Mutating a minibinder against dCTP deaminase

The target was dCTP deaminase, with this sequence: MALSDRDIIRAINKREIAIEPFNLENLTPNGYDLTVKEIKIGERTGEEAVEKTRIPKSEWFVISTQEVIKLGLDYAGEIWIRSTYARRGVFGSFGVVDAGFEGELTLPFFNSHSPLELKKGDKIVQVVFKKLDSTAFSSYKEKSGKFMHQRGITLD

The starting binder had this sequence: HKPLSKRELFRRQKRQLNQAYLQAFDQILKEHDDDDDDDDDDEELDKQLDALNKMFRQMFRQMKQLMNQ

A model of the two together, with the target as the first chain:
């Protein structure tokens, strides 16, 4: 079952999940909006999104999020593109945020339809939190250390 | 040594306000759980949480308006 806004806050206060920094304005009825930090366009090396960045039509781009997400072993996350961007023909291919993950997210997109402007702080995806029926094995922290505590755009 | 910029002060105040929200939310839940033998009290809990959300969202709007002046 997905966590409602009430459940998300309750889980944060119990330190079962973390969203850092937490911003009430980003909380939705059943999720939390995540914001752009860095943008990498196409196959170029990563570029900081300090100002408005124009992403051409038919272009791959990747972002990192400003928020650090931490999930206890009883929670997983699912990333969904916000409808504002989906309706403009922006596609995302997102993975699940596994139980025990801690870090900023690296999220890949394809801008199919028309030029897009993005900047640091724009809300682009929503995370939906799900409580697992059983506690995940703690071995994820040991096996997934490569992406644990990641910051910025990480592709390897 | 150097005084905080207007933007840095705004970020600190915003962070403090969000922390206050989480603490107030937690306090309301704790008080409700201590007295709760009956699920019918959920209507009062929902009313209190809704009022808290409205109050804090209004404070964020006012803070943003001051930042944009």

All structures and effects on binding described here were computed, not measured.

Step 1. N18I/F25Y/D26T changed the binder's first helix. N18 had hydrogen-bonded to the backbone of target F22 and L24, F25 had rested on target R6 and I9, and D26 had touched target N13. Predicted affinity fell sharply, and the starting design remained the running best. The variant had no reliable pose. Isoleucine cannot make asparagine's side-chain hydrogen bonds, but any of the three mutations could have been responsible.

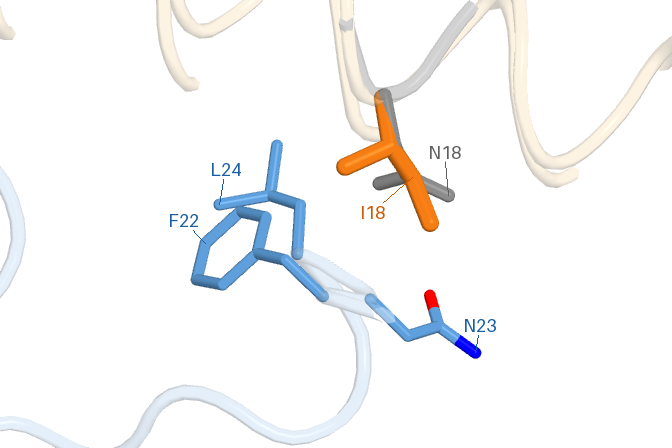
N18I beside target F22, N23 and L24, with the variant laid onto the earlier pose (old side chain gray, new one orange, target residues blue). Only one of the repeated predictions is pictured each time, with dashes for its possible hydrogen bonds; a bond that most other predictions lack is treated as absent in the text.

Step 2. F60N replaced a ring on the binder's second helix that had lain against target L24 and E25. Computed binding went down, and the mutation was dropped. The binder could not be placed with confidence. A small polar amide probably covers the target's leucine poorly.

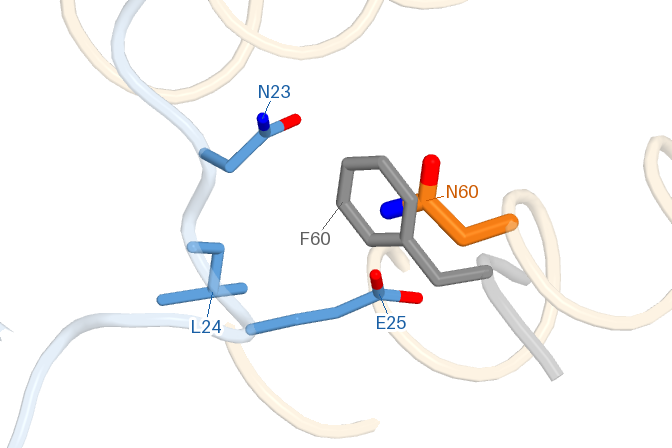
F60N with target N23, L24 and E25.

Step 3. In K14R/D46Q, binder K14 had only grazed target N23 and E25, whereas D46 had formed a salt bridge with target R6. The pair lowered predicted affinity and was set aside. No dependable pose emerged. Since K14R preserves charge and D46Q removes it, the salt bridge is the likelier loss, though neither mutation was tested alone.

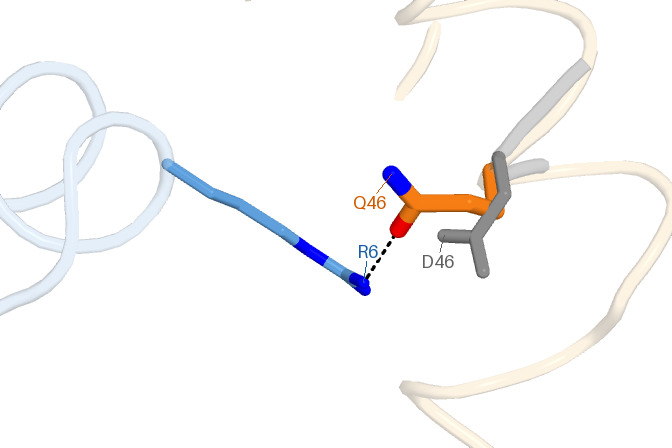
D46Q with target R6.

Step 4. L22M/F25Y/L29I altered three hydrophobic binder residues. L22 had packed against target F22 and made a backbone hydrogen bond to target N13, F25 had covered target R6 and I9, and L29 had leaned on target R10. Computed binding went down steeply, leaving the running best unchanged. The pose was uncertain. F25Y also appeared in step 1, so its added hydroxyl is a suspect, without being a proven cause.

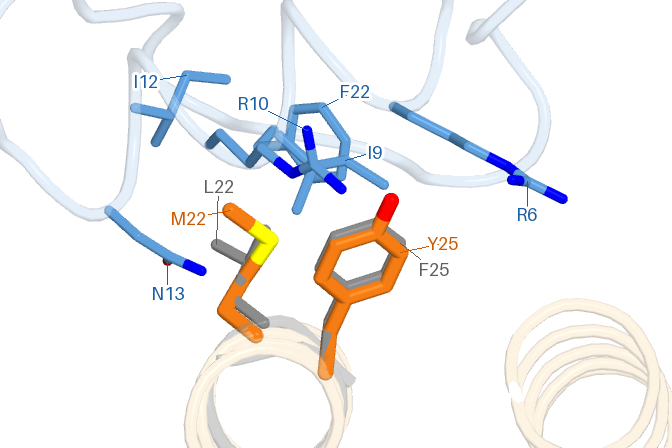
L22M and F25Y among target R6, I9, R10, I12, N13 and F22.

Step 5. F56I changed a binder residue that had only brushed target L24. Predicted affinity fell, so the phenylalanine stayed. The variant lacked a trustworthy pose, which so light a contact does not explain. The ring may support the binder's own fold, and β-branched isoleucine is also an imperfect helix former.

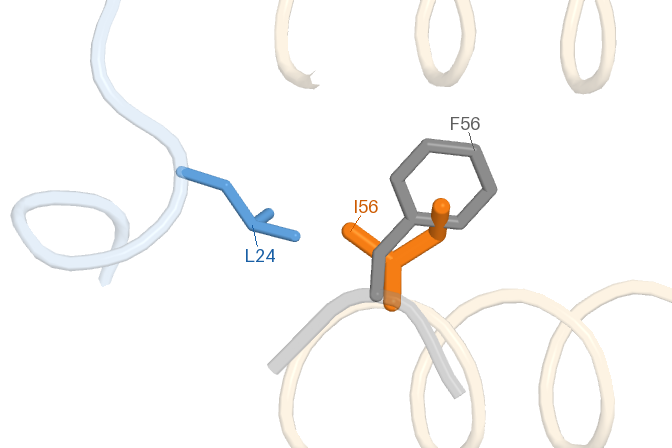
F56I with target L24.

Step 6. N18L/F60N/K64N changed the binder residues around target positions 22 to 25. N18 had bonded to the backbone there, F60 had covered target L24 and E25, and K64 had made a salt bridge with that glutamate. There was a large fall in predicted affinity, and nothing was kept. No convincing pose was found. F60N alone had cost less, suggesting further harm from one or both of the other mutations.

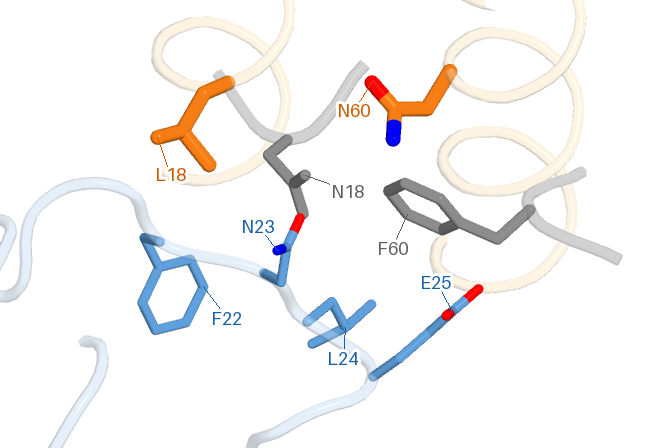
N18L and F60N with target F22, N23, L24 and E25.

Step 7. N18F stood alone, replacing the binder amide that had packed against target F22 and N23 and bonded to the neighboring backbone. Computed binding went far down, and N18 was retained. The placement was again unreliable, but this time one mutation was responsible. Exposed backbone in a loop needs polar partners, so a bulky ring probably both removed hydrogen bonds and crowded the site.

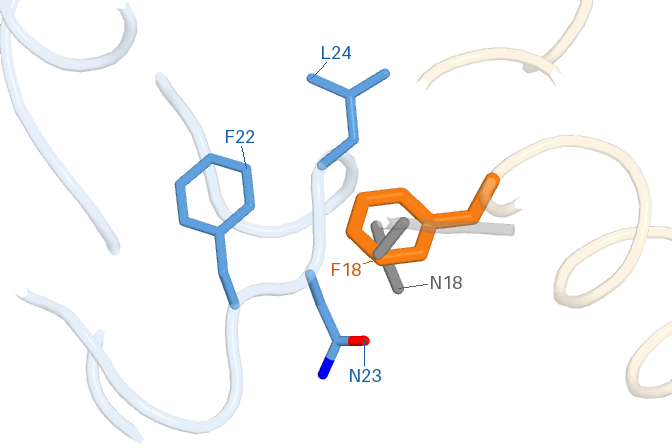
N18F with target F22, N23 and L24.

Step 8. Y21F removed the hydroxyl from a binder ring that had sat against target I9, F22 and L24. Predicted affinity rose, and this variant became the running best. F21 still packed against target I9 and L24, while binder R57 gained a hydrogen bond to the backbone of target L24. A plain ring likely suits this greasy patch because it buries no polar group in need of a partner.

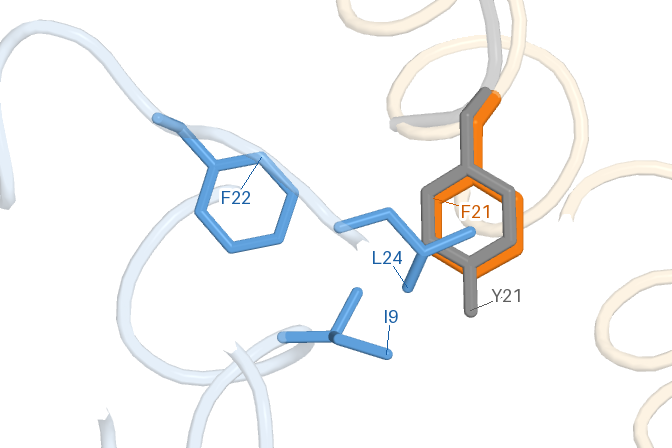
Y21F with target I9, F22 and L24.

Step 9. L29D/D50N came next. Binder L29 had rested on target R10, and D50 had held no steady contact with the target. Computed binding went up, and both mutations joined Y21F in the running best. D29 formed a salt bridge with target R10, and N50 hydrogen-bonded to target R6. Giving each arginine a polar partner plausibly explains the gain, although the credit cannot be divided.

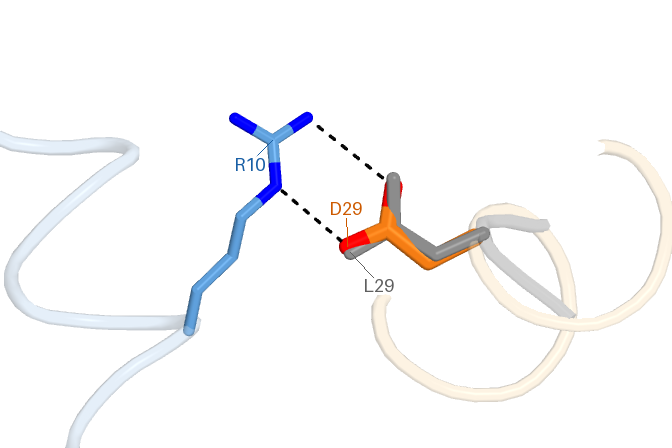
L29D with target R10.

Step 10. L22V/R57T/F60I shortened three binder side chains. L22 had packed against target I12 and F22, R57 had bonded to the backbone of target L24 and L27, and F60 had covered target L24 and E25. Predicted affinity fell, and the running best stood. I60 kept its predecessor's contacts, but V22 no longer reached target I12, and T57 lost the backbone bonds. Lost reach probably outweighed gains elsewhere, including a salt bridge from binder K14 to target E25.

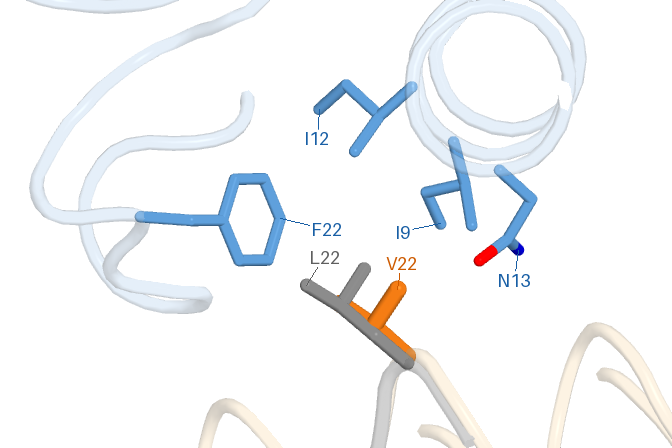
L22V with target I9, I12, N13 and F22.

Step 11. K14I/F25L/L49Y combined one central and two peripheral binder positions. F25 had spanned target R6, I9 and R10, while K14 had skimmed target N23 and E25, and L49 had just reached target R10. Computed binding went down heavily, and all three were discarded. I14 made no steady contact, and L25 held only target I9. Y49 packed against both arginines and hydrogen-bonded to target R10, yet this apparently could not offset the losses.

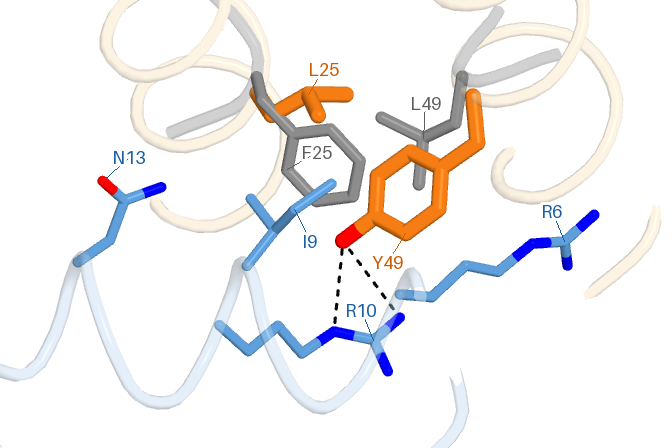
F25L and L49Y with target R6, I9, R10 and N13.

Step 12. F25L by itself tested the binder ring that lay across target R6, I9 and R10. Predicted affinity fell a long way, so F25 stayed. The pose shifted, leaving L25 against target I9 and N13. Despite some new polar contacts, binder N18 lost its packing on target F22, and binder F21 lost target I9. The broad ring seems to hold the helix in place, and its removal may have been enough to account for step 11.

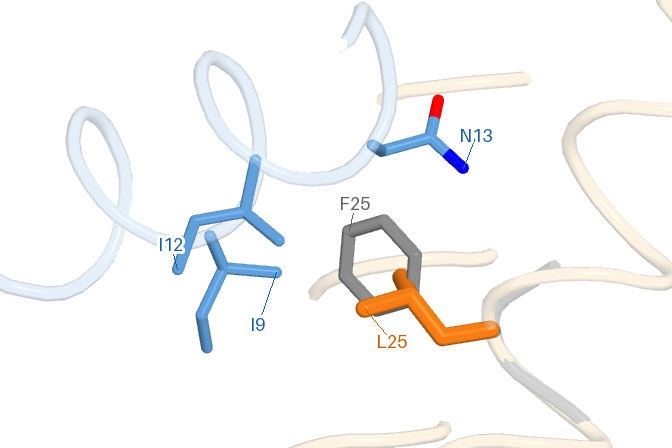
F25L with target I9, I12 and N13, the old binder laid onto the new pose.

Step 13. K64R swapped the binder lysine that had paired with target E25. Computed binding was essentially unchanged, and the running best kept its lysine. R64 formed the same salt bridge, suggesting that either long, positive side chain can serve here.

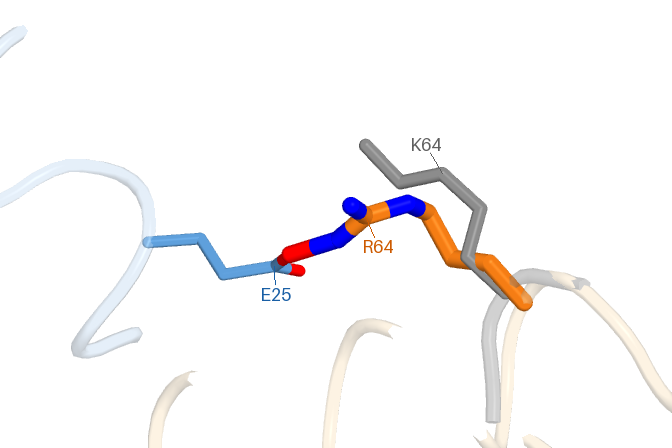
K64R with target E25.

Step 14. N18Y/F21Y/L22F enlarged three binder residues. N18 had bonded to the backbone of target F22 and L24, F21 had contacted target I9 and L24, and L22 had lain on target I12 and F22. The result was a steep fall in predicted affinity, and the variant was dropped. The rings at 18 and 22 touched more of the target, but Y18 kept only the bond to target L24. Binder N50 lost its bond to target R6, and binder R57 its bond to target L24. Extra bulk may have disturbed the fit, and F21Y also reversed the favorable change of step 8.

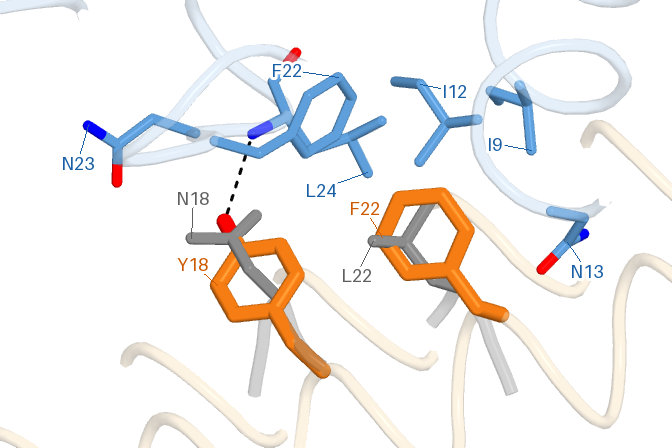
L22F and N18Y with target I9, I12, N13, F22, N23 and L24.

Step 15. With F21L/D26E, the binder exchanged the ring on target I9 and L24 and the aspartate touching target N13. Computed binding went down, and neither mutation was carried forward. E26 still touched target N13, but L21 reached only target L24. Leucine may be too small to bridge the patch, though a cost from D26E cannot be excluded.

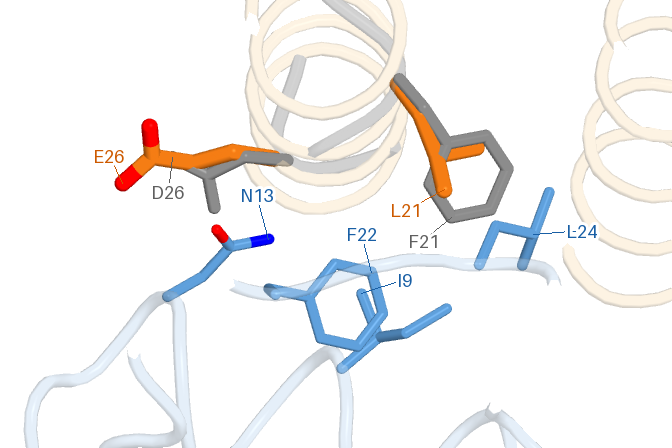
F21L and D26E with target I9, N13, F22 and L24.

Step 16. N18W/F25E/F60T replaced the binder's amide at the target's F22 and L24 backbone, its ring on target R6, I9 and R10, and its ring on target L24 and E25. Predicted affinity fell drastically, and the running best was unaltered. No pose could be trusted. All three positions had been sensitive to single mutations, so each may have contributed, with glutamate's charge probably a poor match for target I9 despite the nearby arginines.

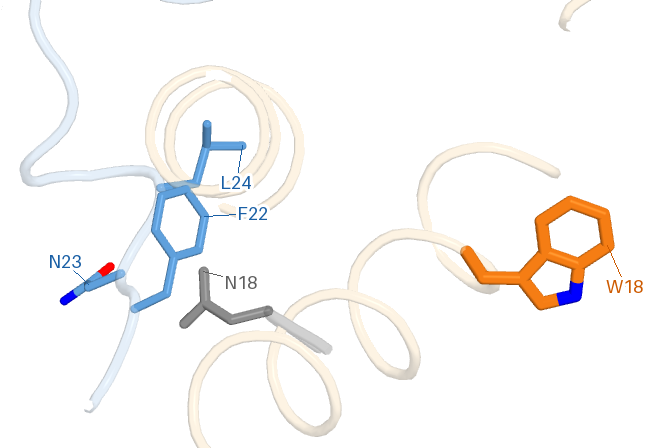
N18W with target F22, N23 and L24, the variant laid onto the earlier pose.

Step 17. L45H/F60L/K64R changed the binder's second helix. L45 had lightly touched target R10, F60 had covered target L24 and E25, and K64 had paired with target E25. Computed binding went up, making this the running best. Each new residue kept its predecessor's contacts, so these do not explain the gain. K64R alone had been neutral, which points toward L45H, F60L or the combination.

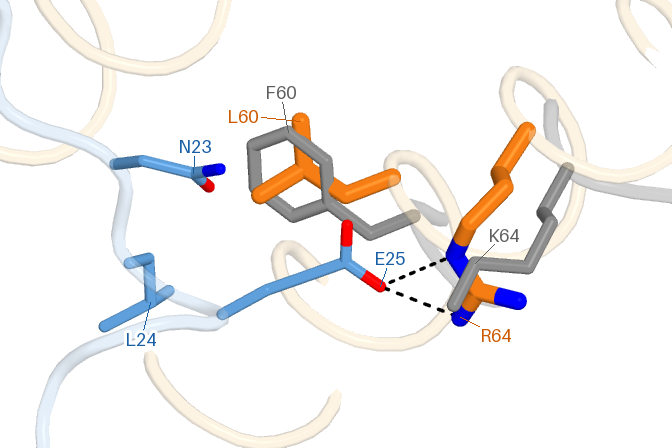
F60L and K64R with target N23, L24 and E25.

The best design overall came from step 17 and carried Y21F/L29D/L45H/D50N/F60L/K64R. It had a confidently modelled interface and far higher predicted affinity than the start.

Its sequence was: HKPLSKRELFRRQKRQLNQAFLQAFDQIDKEHDDDDDDDDDDEEHDKQLNALNKMFRQMLRQMRQLMNQ

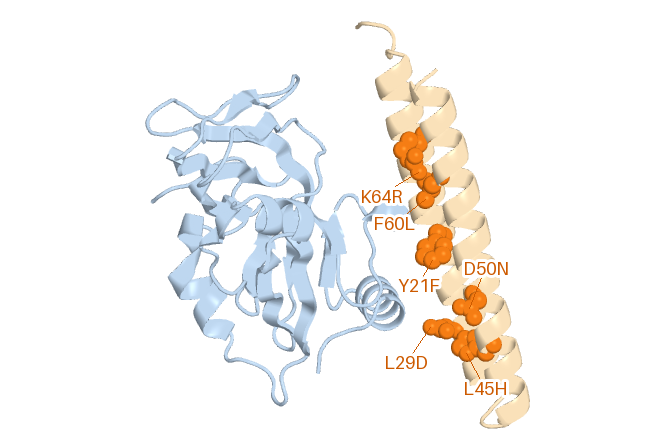
The whole final complex, with the target pale blue, the binder pale orange and side chains that differ from the start as orange spheres.

For this target, the predictions favor a hydrophobic center with polar partners around it. Binder positions 21 and 25 preferred phenylalanine, the first lying on target I9, F22 and L24, the second on target R6, I9 and R10. Leucine at binder 22 reached target I12 and F22. Binder 60, over target L24 and E25, accommodated phenylalanine or leucine, and binder F56 was worth keeping despite its light contact.

Around that center, the predictions favor a small amide at binder 18 and a long arginine at 57, both bonding to target backbone. Target R10 was met by binder D29, target R6 by binder D46 and N50, and target E25 by lysine or arginine at binder 64. Support for positions 29, 46, 50 and 57 came from combined mutations and is less certain.

The clearest things to avoid, by these predictions, are a bulky hydrophobic residue at binder 18, a hydroxyl on the ring at 21, a smaller side chain at 25 and a small polar one at 60. Extra contacts did not reliably raise computed binding when these central positions were disturbed.